User: How does a nanobody grip a site where exposed backbone, greasy side chains and charged groups all lie close together? The target is a fimbrial biogenesis chaperone from Escherichia coli.

The target sequence is: MQLAIRSRIKFFFRPAHLKLTPNDAYLKVTWHQEEGRIKAVNPTPYYITYNKIAVDQNKHLTPVEHGGMIPPFSSTVFALKGRTAPASKVSWVIVNDYGGYQQGESVLE

The starting nanobody is: QVQLVESGGGLVQAEGSLRLSCLVSGDIGDLYSLGWYRQAPGKQREFVARILSNGETTYADSVRGRFTISKDNSKKTLYLQMGSLQPEDTAVYYCRLIIYGDYWGQGTQVTVSS

Modelled complex:
């Protein structure tokens, strides 16, 4: 459980600003386009759950077949629902820790 | 207590090679992300490469095929082997560790001359 992990962090990690929060973890995901697929890499200790994911090519959105979860320190590959040309952005909707949805965009690396 | 110390930067001619090192001190546990980022003059810091604790590596498109990230657990050292270097690879290169905190080294300068 993320809260239990946070409660056991020792104070010798001394700029407090180094501590990650669950709400900021999704900003650290990197996105990599592969043929017919998009790979998301979660470098954080938190689960990240996507309700929607699409690659964005000049306002033409190609969604993934299924959203899903990226476990801590792991990656997930999402199949796209159609042909794709190289894109520069990914649009996504996450499920945040408060049970709500949050929309955003990321660059493709 | 966690510290990251980069080394291995310097001046190199185009098409040359360099290996960057990042010494990781402190206990980082079994689950982590180690990576390299770089920042060229006048540009935003950008992702270069990452290795997850499970061994999975990921590269930015701009370096795939030329750079190799690796780790030596016995030496607690992260490496970036950079080959076929070009002037656009000139940047300060930063080591990054993510566990339950987000830690950066101070950076090492790489300059590629034409």
């Amino acid at each position: 459980m993320q809260l239990a992990i946070r409660s056991r962090i020792k104070f010798f990690f001394r700029p407090a600003h180094l501590k990650l929060t669950p709400n900021d973890a999704y900003l650290k995901v990197t996105w990599h386009q592969e043929e017919g697929r998009i790979k998301a890499v979660n470098p954080t200790p938190y689960y990240i759950t996507y309700n929607k994911i699409a690659v964005d090519q000049n306002k033409h959105l190609t969604p993934v077949e299924h959203g899903g979860m990226i476990p801590p320190f792991s990656s997930t590959v999402f199949a796209l629902k159609g042909r794709t040309a190289p894109a520069s952005k990914v649009s996504w909707v996450i499920v945040n820790d408060y049970g709500g949805y949050q929309q955003g965009e990321s660059v493709l690396e | 207590q966690v510290q990251l110390v980069e080394s291995g930067g310097g001046l190199v001619q185009a098409e040359g090679s360099l290996r960057l090192s990042c010494l990781v001190s402190g206990d980082i546990g079994d689950l982590y992300s180690l990576g390299w980022y770089r920042q060229a003059p006048g540009k935003q810091r950008e992702f270069v490469a990452r290795i997850l604790s499970n061994g999975e590596t990921t590269y930015a498109d701009s370096v795939r095929g030329r750079f190799t990230i690796s780790k030596d657990n016995s030496k607690k050292t992260l490496y970036l082997q950079m080959g076929s270097l070009q002037p656009e690879d000139t940047a300060v290169y930063y080591c990054r560790l993510i566990i339950y905190g987000d830690y950066w080294g101070q950076g090492t300068q790489v300059t590629v001359s034409s």

Expert: It has to cover the nonpolar patches while giving partners to the polar groups it takes out of water. Every structure and binding effect here comes from computation, not experiment. Numbering runs sequentially along each chain, with no antibody scheme, and every swap is in the binder.

User: Leu52 in CDR2 rests on target Val41, Phe73 and Ser74, and Tyr100 in CDR3 forms a backbone hydrogen bond with target Leu20. How would binding shift with p.Leu52Thr and p.Tyr100Trp?

Expert: It would likely weaken greatly. The variant has no reliable pose, so its contacts are unknown. Smaller, polar threonine may cover the greasy patch poorly, but either swap could be responsible.

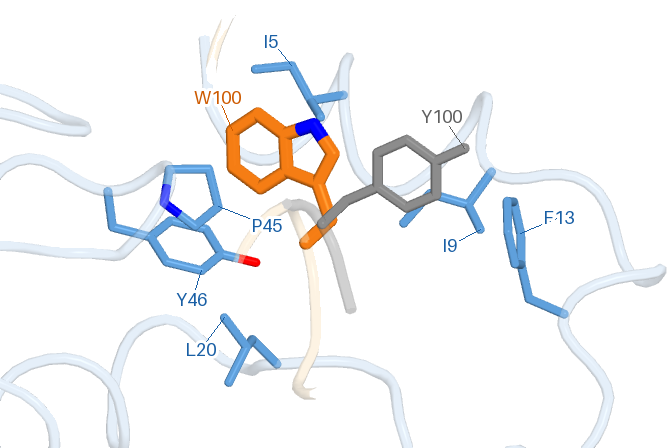
The p.Tyr100Trp swap is overlaid on the earlier pose near target Leu20, Pro45 and Tyr46, with the old side chain gray, the new one orange and target residues blue. The close-ups each come from a single predicted structure, whose polar contacts are dashed; the text counts only contacts that most of the models share.

User: Gly101 in CDR3 only grazes target Leu18, Lys19 and Leu20. Would p.Gly101Trp be an upgrade?

Expert: Yes, a predicted upgrade, and this becomes the best design so far. Tryptophan lies against target His17, Leu18 and Lys19, and binder Tyr100 gains contact with target Tyr46. The broad ring probably covers surface that glycine leaves bare.

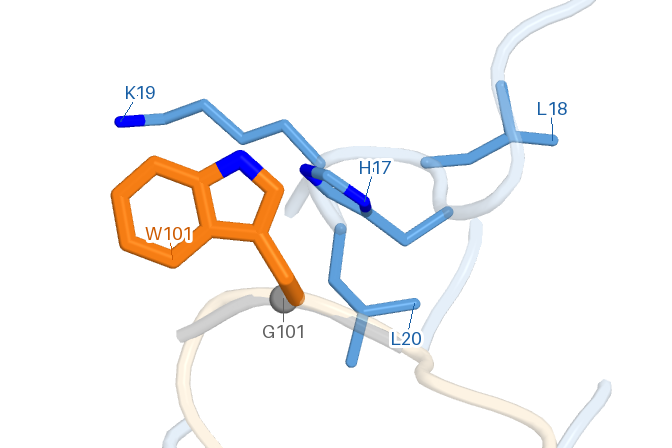
The p.Gly101Trp swap is shown with target His17, Leu18, Lys19 and Leu20.

User: Thr58 in CDR2 sits against target His32 and Val41, while Ile99 in CDR3 brushes target Leu20, Pro45 and Phe73. Should p.Thr58Tyr and p.Ile99Leu go into affinity maturation?

Expert: No; together they are predicted to undermine binding badly, and no dependable pose emerges. Tyrosine may be too large for the space threonine occupies, though the pair doesn't isolate that.

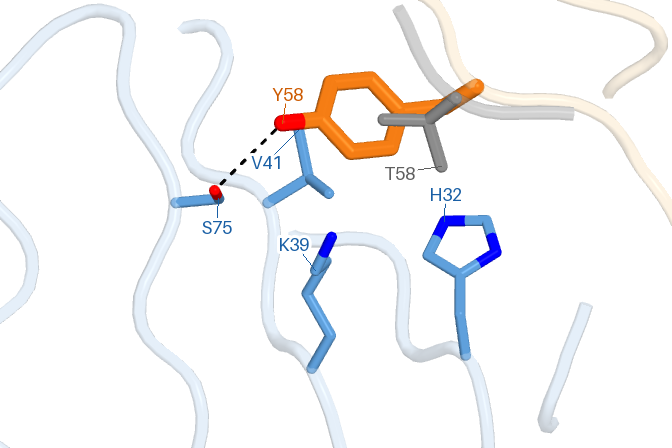
The p.Thr58Tyr swap is shown with target His32, Lys39, Val41 and Ser75.

User: Leu31 in CDR1 touches target Phe73. Tyr100 now lies against target Pro45 and Tyr46, besides its backbone bond. What would p.Leu31Ile with p.Tyr100Arg do?

Expert: Binding would probably fall sharply. Ile31 still touches target Phe73 and Arg100 keeps the backbone bond, but the ring's packing is gone and the new positive charge sits near target Lys19. Repulsion is a plausible cause, although the isoleucine may contribute.

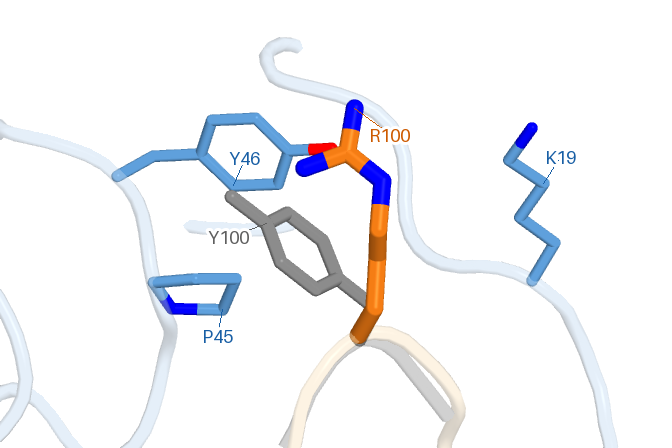
The p.Tyr100Arg swap is shown with target Lys19, Pro45 and Tyr46.

User: Ser33 in CDR1 contacts target Pro43 and Phe73, and Tyr100 still has those same partners. Suppose someone swapped in p.Ser33Ala and p.Tyr100Glu. Is that an upgrade?

Expert: Yes, the prediction improves, making this the best design so far. Ala33 keeps only the contact with target Pro43. Glu100 gives up the ring's packing, retains the backbone bond and forms a salt bridge with target Lys19. Given the arginine result, charge pairing is an appealing explanation, but the two swaps share the credit.

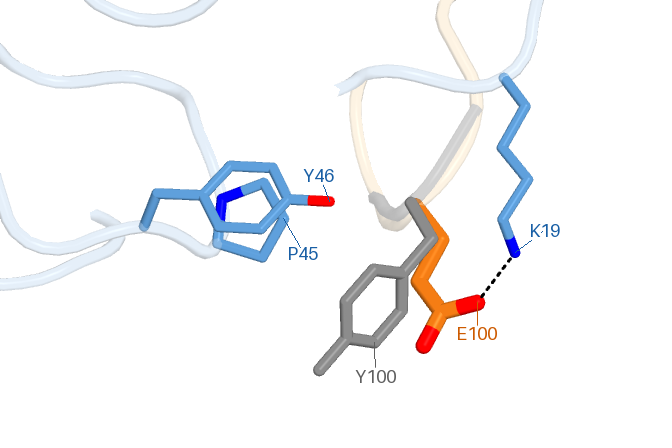
The p.Tyr100Glu swap is shown with target Lys19, Pro45 and Tyr46.

User: Arg50 in CDR2 hydrogen-bonds to target Thr30 and leans on Pro43, and Glu100 pairs with target Lys19. Do p.Arg50Thr and p.Glu100Ile belong in the maturation round?

Expert: No; they seem to damage predicted binding severely, leaving no trustworthy pose. Threonine probably lacks arginine's reach, and isoleucine cannot form a salt bridge. Either loss might be enough.

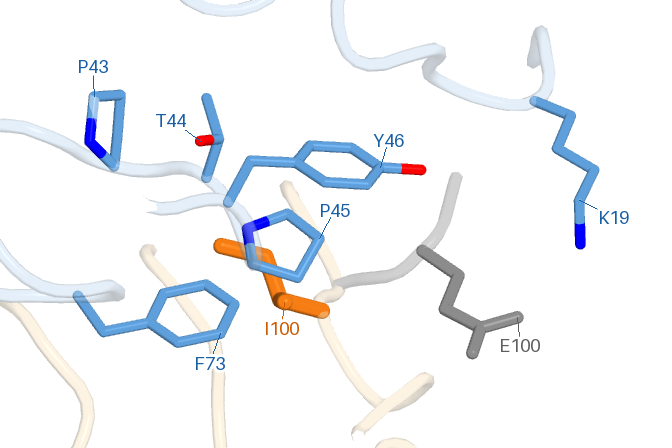
The p.Glu100Ile swap is overlaid on the earlier pose near target Lys19, Pro45 and Tyr46.

User: Leu31 lies on target Phe73, which Ser53 in CDR2 hardly reaches. How would binding shift with p.Leu31Arg and p.Ser53Asp?

Expert: It would probably strengthen, and both swaps carry forward in the best design so far. Arg31 keeps the contact with target Phe73 and adds a hydrogen bond to the backbone of Pro72, while Asp53 stays marginal. Arginine's long stem and polar tip may do two jobs, though its effect isn't separated from the aspartate's.

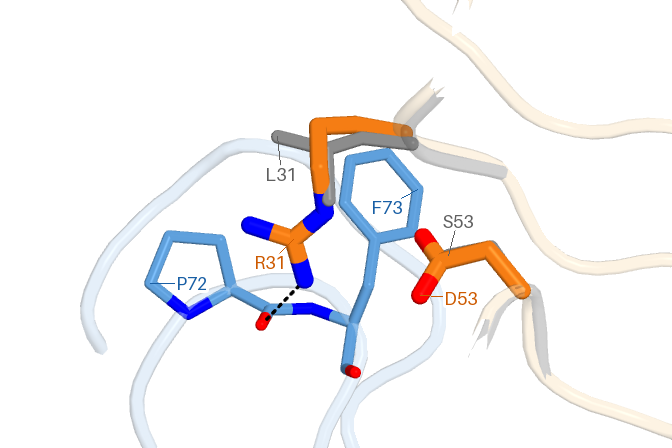
The p.Leu31Arg and p.Ser53Asp swaps are shown with target Pro72 and Phe73.

User: Arg31 now engages target Pro72 and Phe73, and Leu52 covers target Val41, Phe73 and Ser74. Would p.Arg31Met with p.Leu52Phe be an upgrade?

Expert: No, a steep predicted downgrade, without a credible pose. Methionine cannot donate arginine's hydrogen bond, and phenylalanine may crowd a patch that leucine fits.

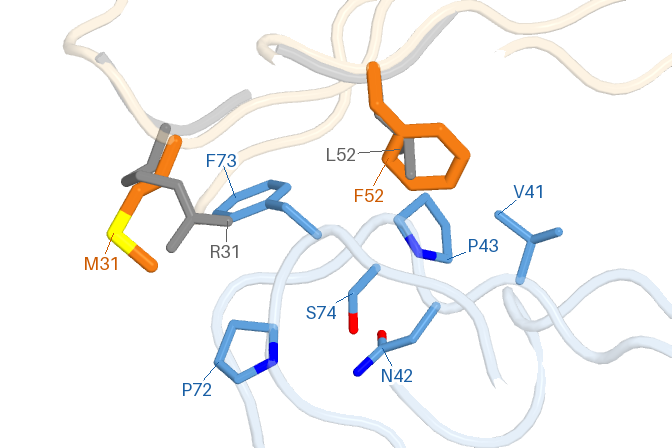
The p.Arg31Met and p.Leu52Phe swaps are overlaid on the earlier pose near target Val41, Pro72, Phe73 and Ser74.

User: Ile99 only skims target Leu20, Pro45 and Phe73. Should p.Ile99Ser go into the maturation round?

Expert: It's optional; predicted binding is about the same, and the best design so far keeps isoleucine. Serine skims the same residues, so this side chain probably contributes little. That casts more suspicion on Tyr58 in the earlier variant carrying Leu99.

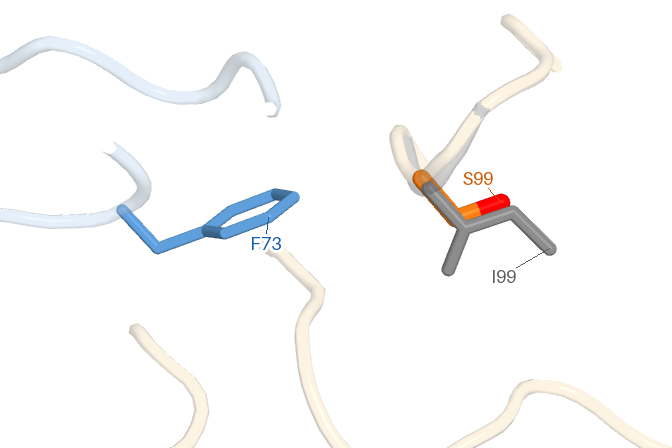
The p.Ile99Ser swap is shown with target Phe73.

User: Asp53 is barely in reach of target Phe73, while Glu100 bonds with target Lys19 and the Leu20 backbone. How would binding respond to p.Asp53Met and p.Glu100Asp?

Expert: It would likely weaken. Met53 settles against target Phe73 and Asp100 keeps both bonds, but three binder residues lose contacts: Arg31 its bond to target Pro72, Arg50 its packing on target Thr30, and framework Asp61 its packing on target Glu109. The shorter acid or the added methionine may nudge the whole binder, so an intact local contact can hide costs elsewhere.

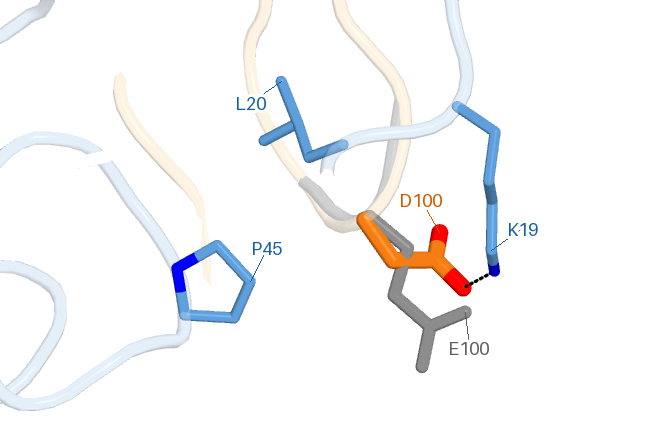
The p.Glu100Asp swap is shown with target Lys19, Leu20 and Pro45.

User: Ala33 touches target Pro43, and Glu100 still holds target Lys19 and Leu20. Would p.Ala33Gly with p.Glu100Asp be an upgrade?

Expert: No, a large predicted downgrade, with no convincing pose. Glycine removes a methyl group and may loosen CDR1. Both variants with Asp100 lose ground, hinting that glutamate's length matters, but neither tests it alone.

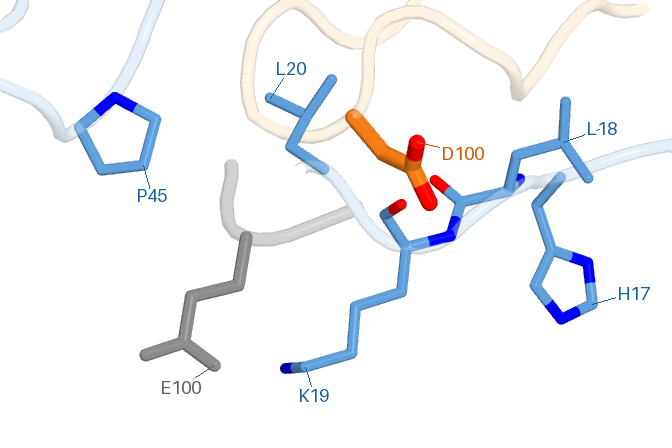
The p.Glu100Asp swap is overlaid on the earlier pose near target Lys19, Leu20 and Pro45.

User: Arg31 bonds to the backbone of target Pro72 and lies on Phe73. Should p.Arg31Pro go into maturation?

Expert: No; it seems to undermine modelled binding heavily. Proline still touches target Phe73, but the hydrogen bond disappears, and binder Arg50 stops packing on target Thr30. Leucine also lacks that bond and is tolerated earlier, so proline's rigid backbone may add to the damage.

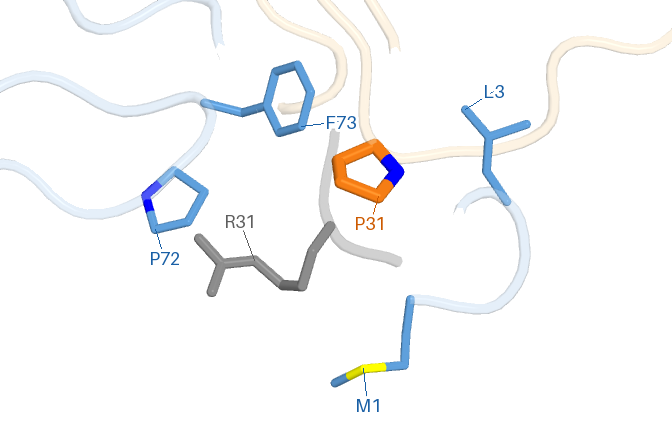
The p.Arg31Pro swap is shown with target Met1, Leu3, Pro72 and Phe73.

User: Arg31 holds target Pro72 and Phe73, while Arg50 holds target Thr30 and Pro43. How would binding shift with p.Arg31Gly and p.Arg50Phe?

Expert: It would likely drop a long way, and the pose becomes uncertain. Neither replacement offers a side-chain hydrogen bond, so the variant plausibly loses two anchors at once.

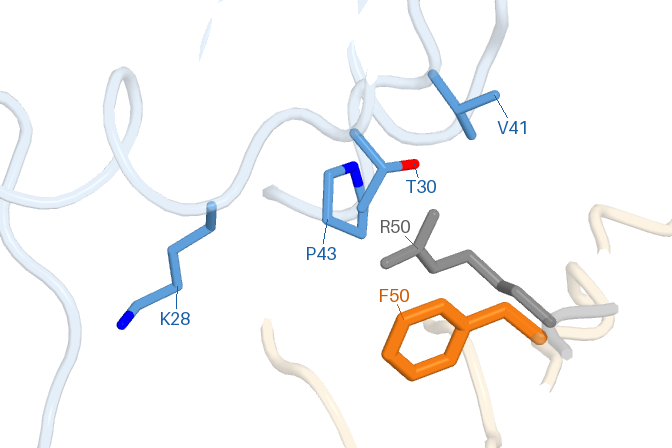
The p.Arg50Phe swap is overlaid on the earlier pose near target Lys28, Thr30, Val41 and Pro43.

User: Tyr32 in CDR1 makes only glancing contact with target Phe73. Is p.Tyr32Val an upgrade?

Expert: No, a major predicted downgrade, with no reliable pose. Target contacts don't explain it. The ring may support the binder's own loop shape.

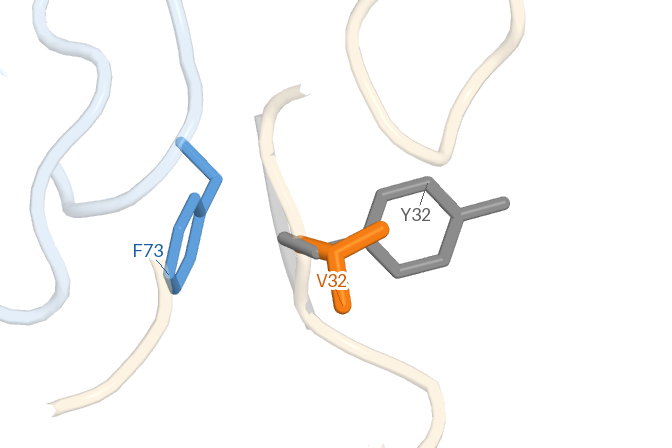
The p.Tyr32Val swap is shown with target Phe73.

User: Leu52 rests on target Val41, Phe73 and Ser74, and Arg96 in CDR3 sits near the like-charged target Lys28. Should p.Leu52Val and p.Arg96Pro go into maturation?

Expert: No; predicted binding suffers greatly, and no firm pose is found. Any relief from repulsion may be outweighed by proline distorting the base of CDR3, or by valine falling short of the patch.

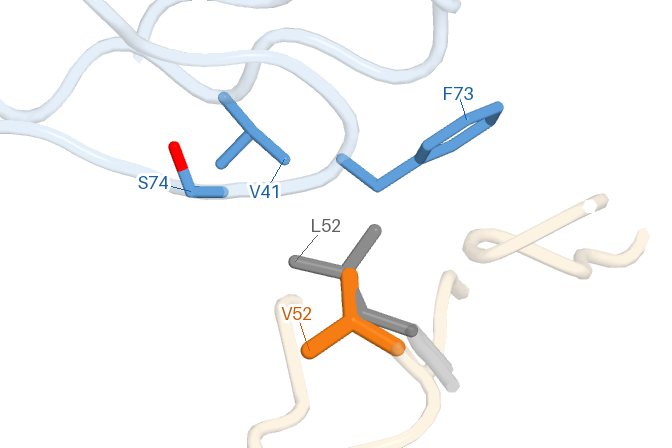
The p.Leu52Val swap is overlaid on the earlier pose near target Val41, Phe73 and Ser74.

User: Tyr32 just brushes target Phe73, and Tyr59 in CDR2 just brushes target His32. What would p.Tyr32Met and p.Tyr59Phe do?

Expert: Binding would likely weaken a great deal. Met32 remains peripheral and Phe59 has no consistent target contact. Binder Leu52 loses target Val41, and binder Trp104 loses a backbone bond with target Ala16. Such scattered losses fit a shape-holding role for Tyr32, although the other swap could matter too.

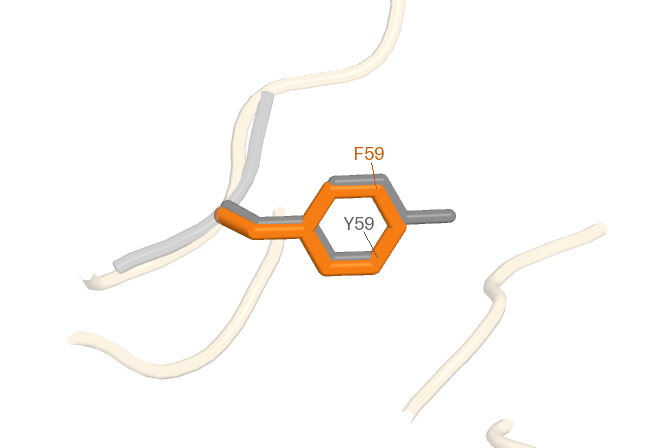
The p.Tyr59Phe swap is shown with the old binder overlaid on the new pose and no target residue near enough to draw.

User: Asp102 in CDR3 makes a backbone bond with target Leu18, touches Leu20 and forms a salt bridge with Lys28. Would p.Asp102Met be an upgrade?

Expert: No, a severe predicted downgrade, and the pose is no longer dependable. Removing the acid probably leaves target Lys28 facing binder Arg96 with less to offset their repulsion.

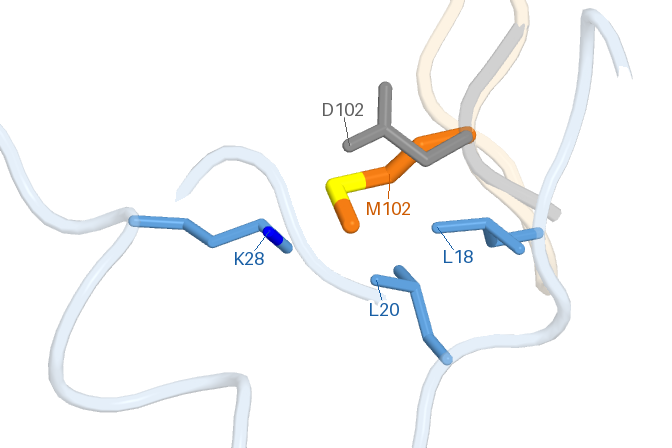
The p.Asp102Met swap is overlaid on the earlier pose near target Leu18, Leu20 and Lys28.

User: Which design comes out best overall?

Expert: The one carrying p.Leu31Arg, p.Ser33Ala, p.Ser53Asp, p.Tyr100Glu and p.Gly101Trp. It is predicted to bind far better than the start, with a confidently modelled interface.

Its sequence is: QVQLVESGGGLVQAEGSLRLSCLVSGDIGDRYALGWYRQAPGKQREFVARILDNGETTYADSVRGRFTISKDNSKKTLYLQMGSLQPEDTAVYYCRLIIEWDYWGQGTQVTVSS

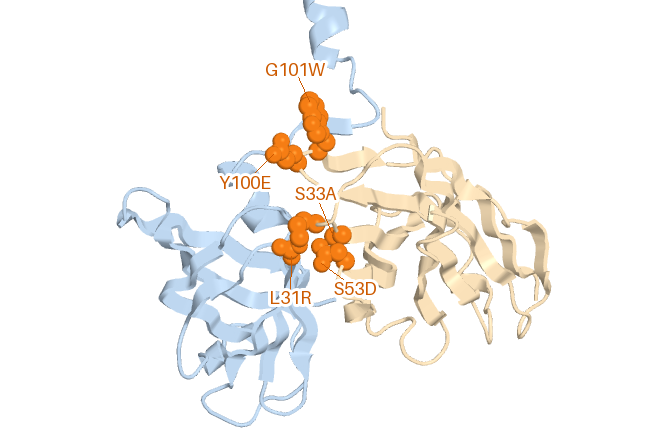
The final complex is shown with the target pale blue, the binder pale orange and side chains that differ from the start as orange spheres.

User: So what does this target want from a binder?

Expert: The predictions favor a binder whose Glu100, Asp102 and Trp104 pair backbone to backbone with target Leu20, Leu18 and Ala16. Along that stretch they favor glutamate at 100 for target Lys19, a broad ring at 101 over target His17 to Lys19, and an acid at 102 for target Lys28. Single swaps support the last two directly.

Around target Val41, Pro43 and Phe73, they favor long hydrogen-bond donors at binder positions 31 and 50, leucine at 52, and compact residues at 33 and 58, though most of that evidence comes from paired swaps. Binder Phe47, Glu56, Asp61 and Ile98 also contact the target but remain untested, while position 99 tolerates serine.

They argue against a positive charge facing target Lys19, proline at binder position 31, and losing the acid at 102. They also favor keeping binder Tyr32, which appears to matter despite hardly touching the target.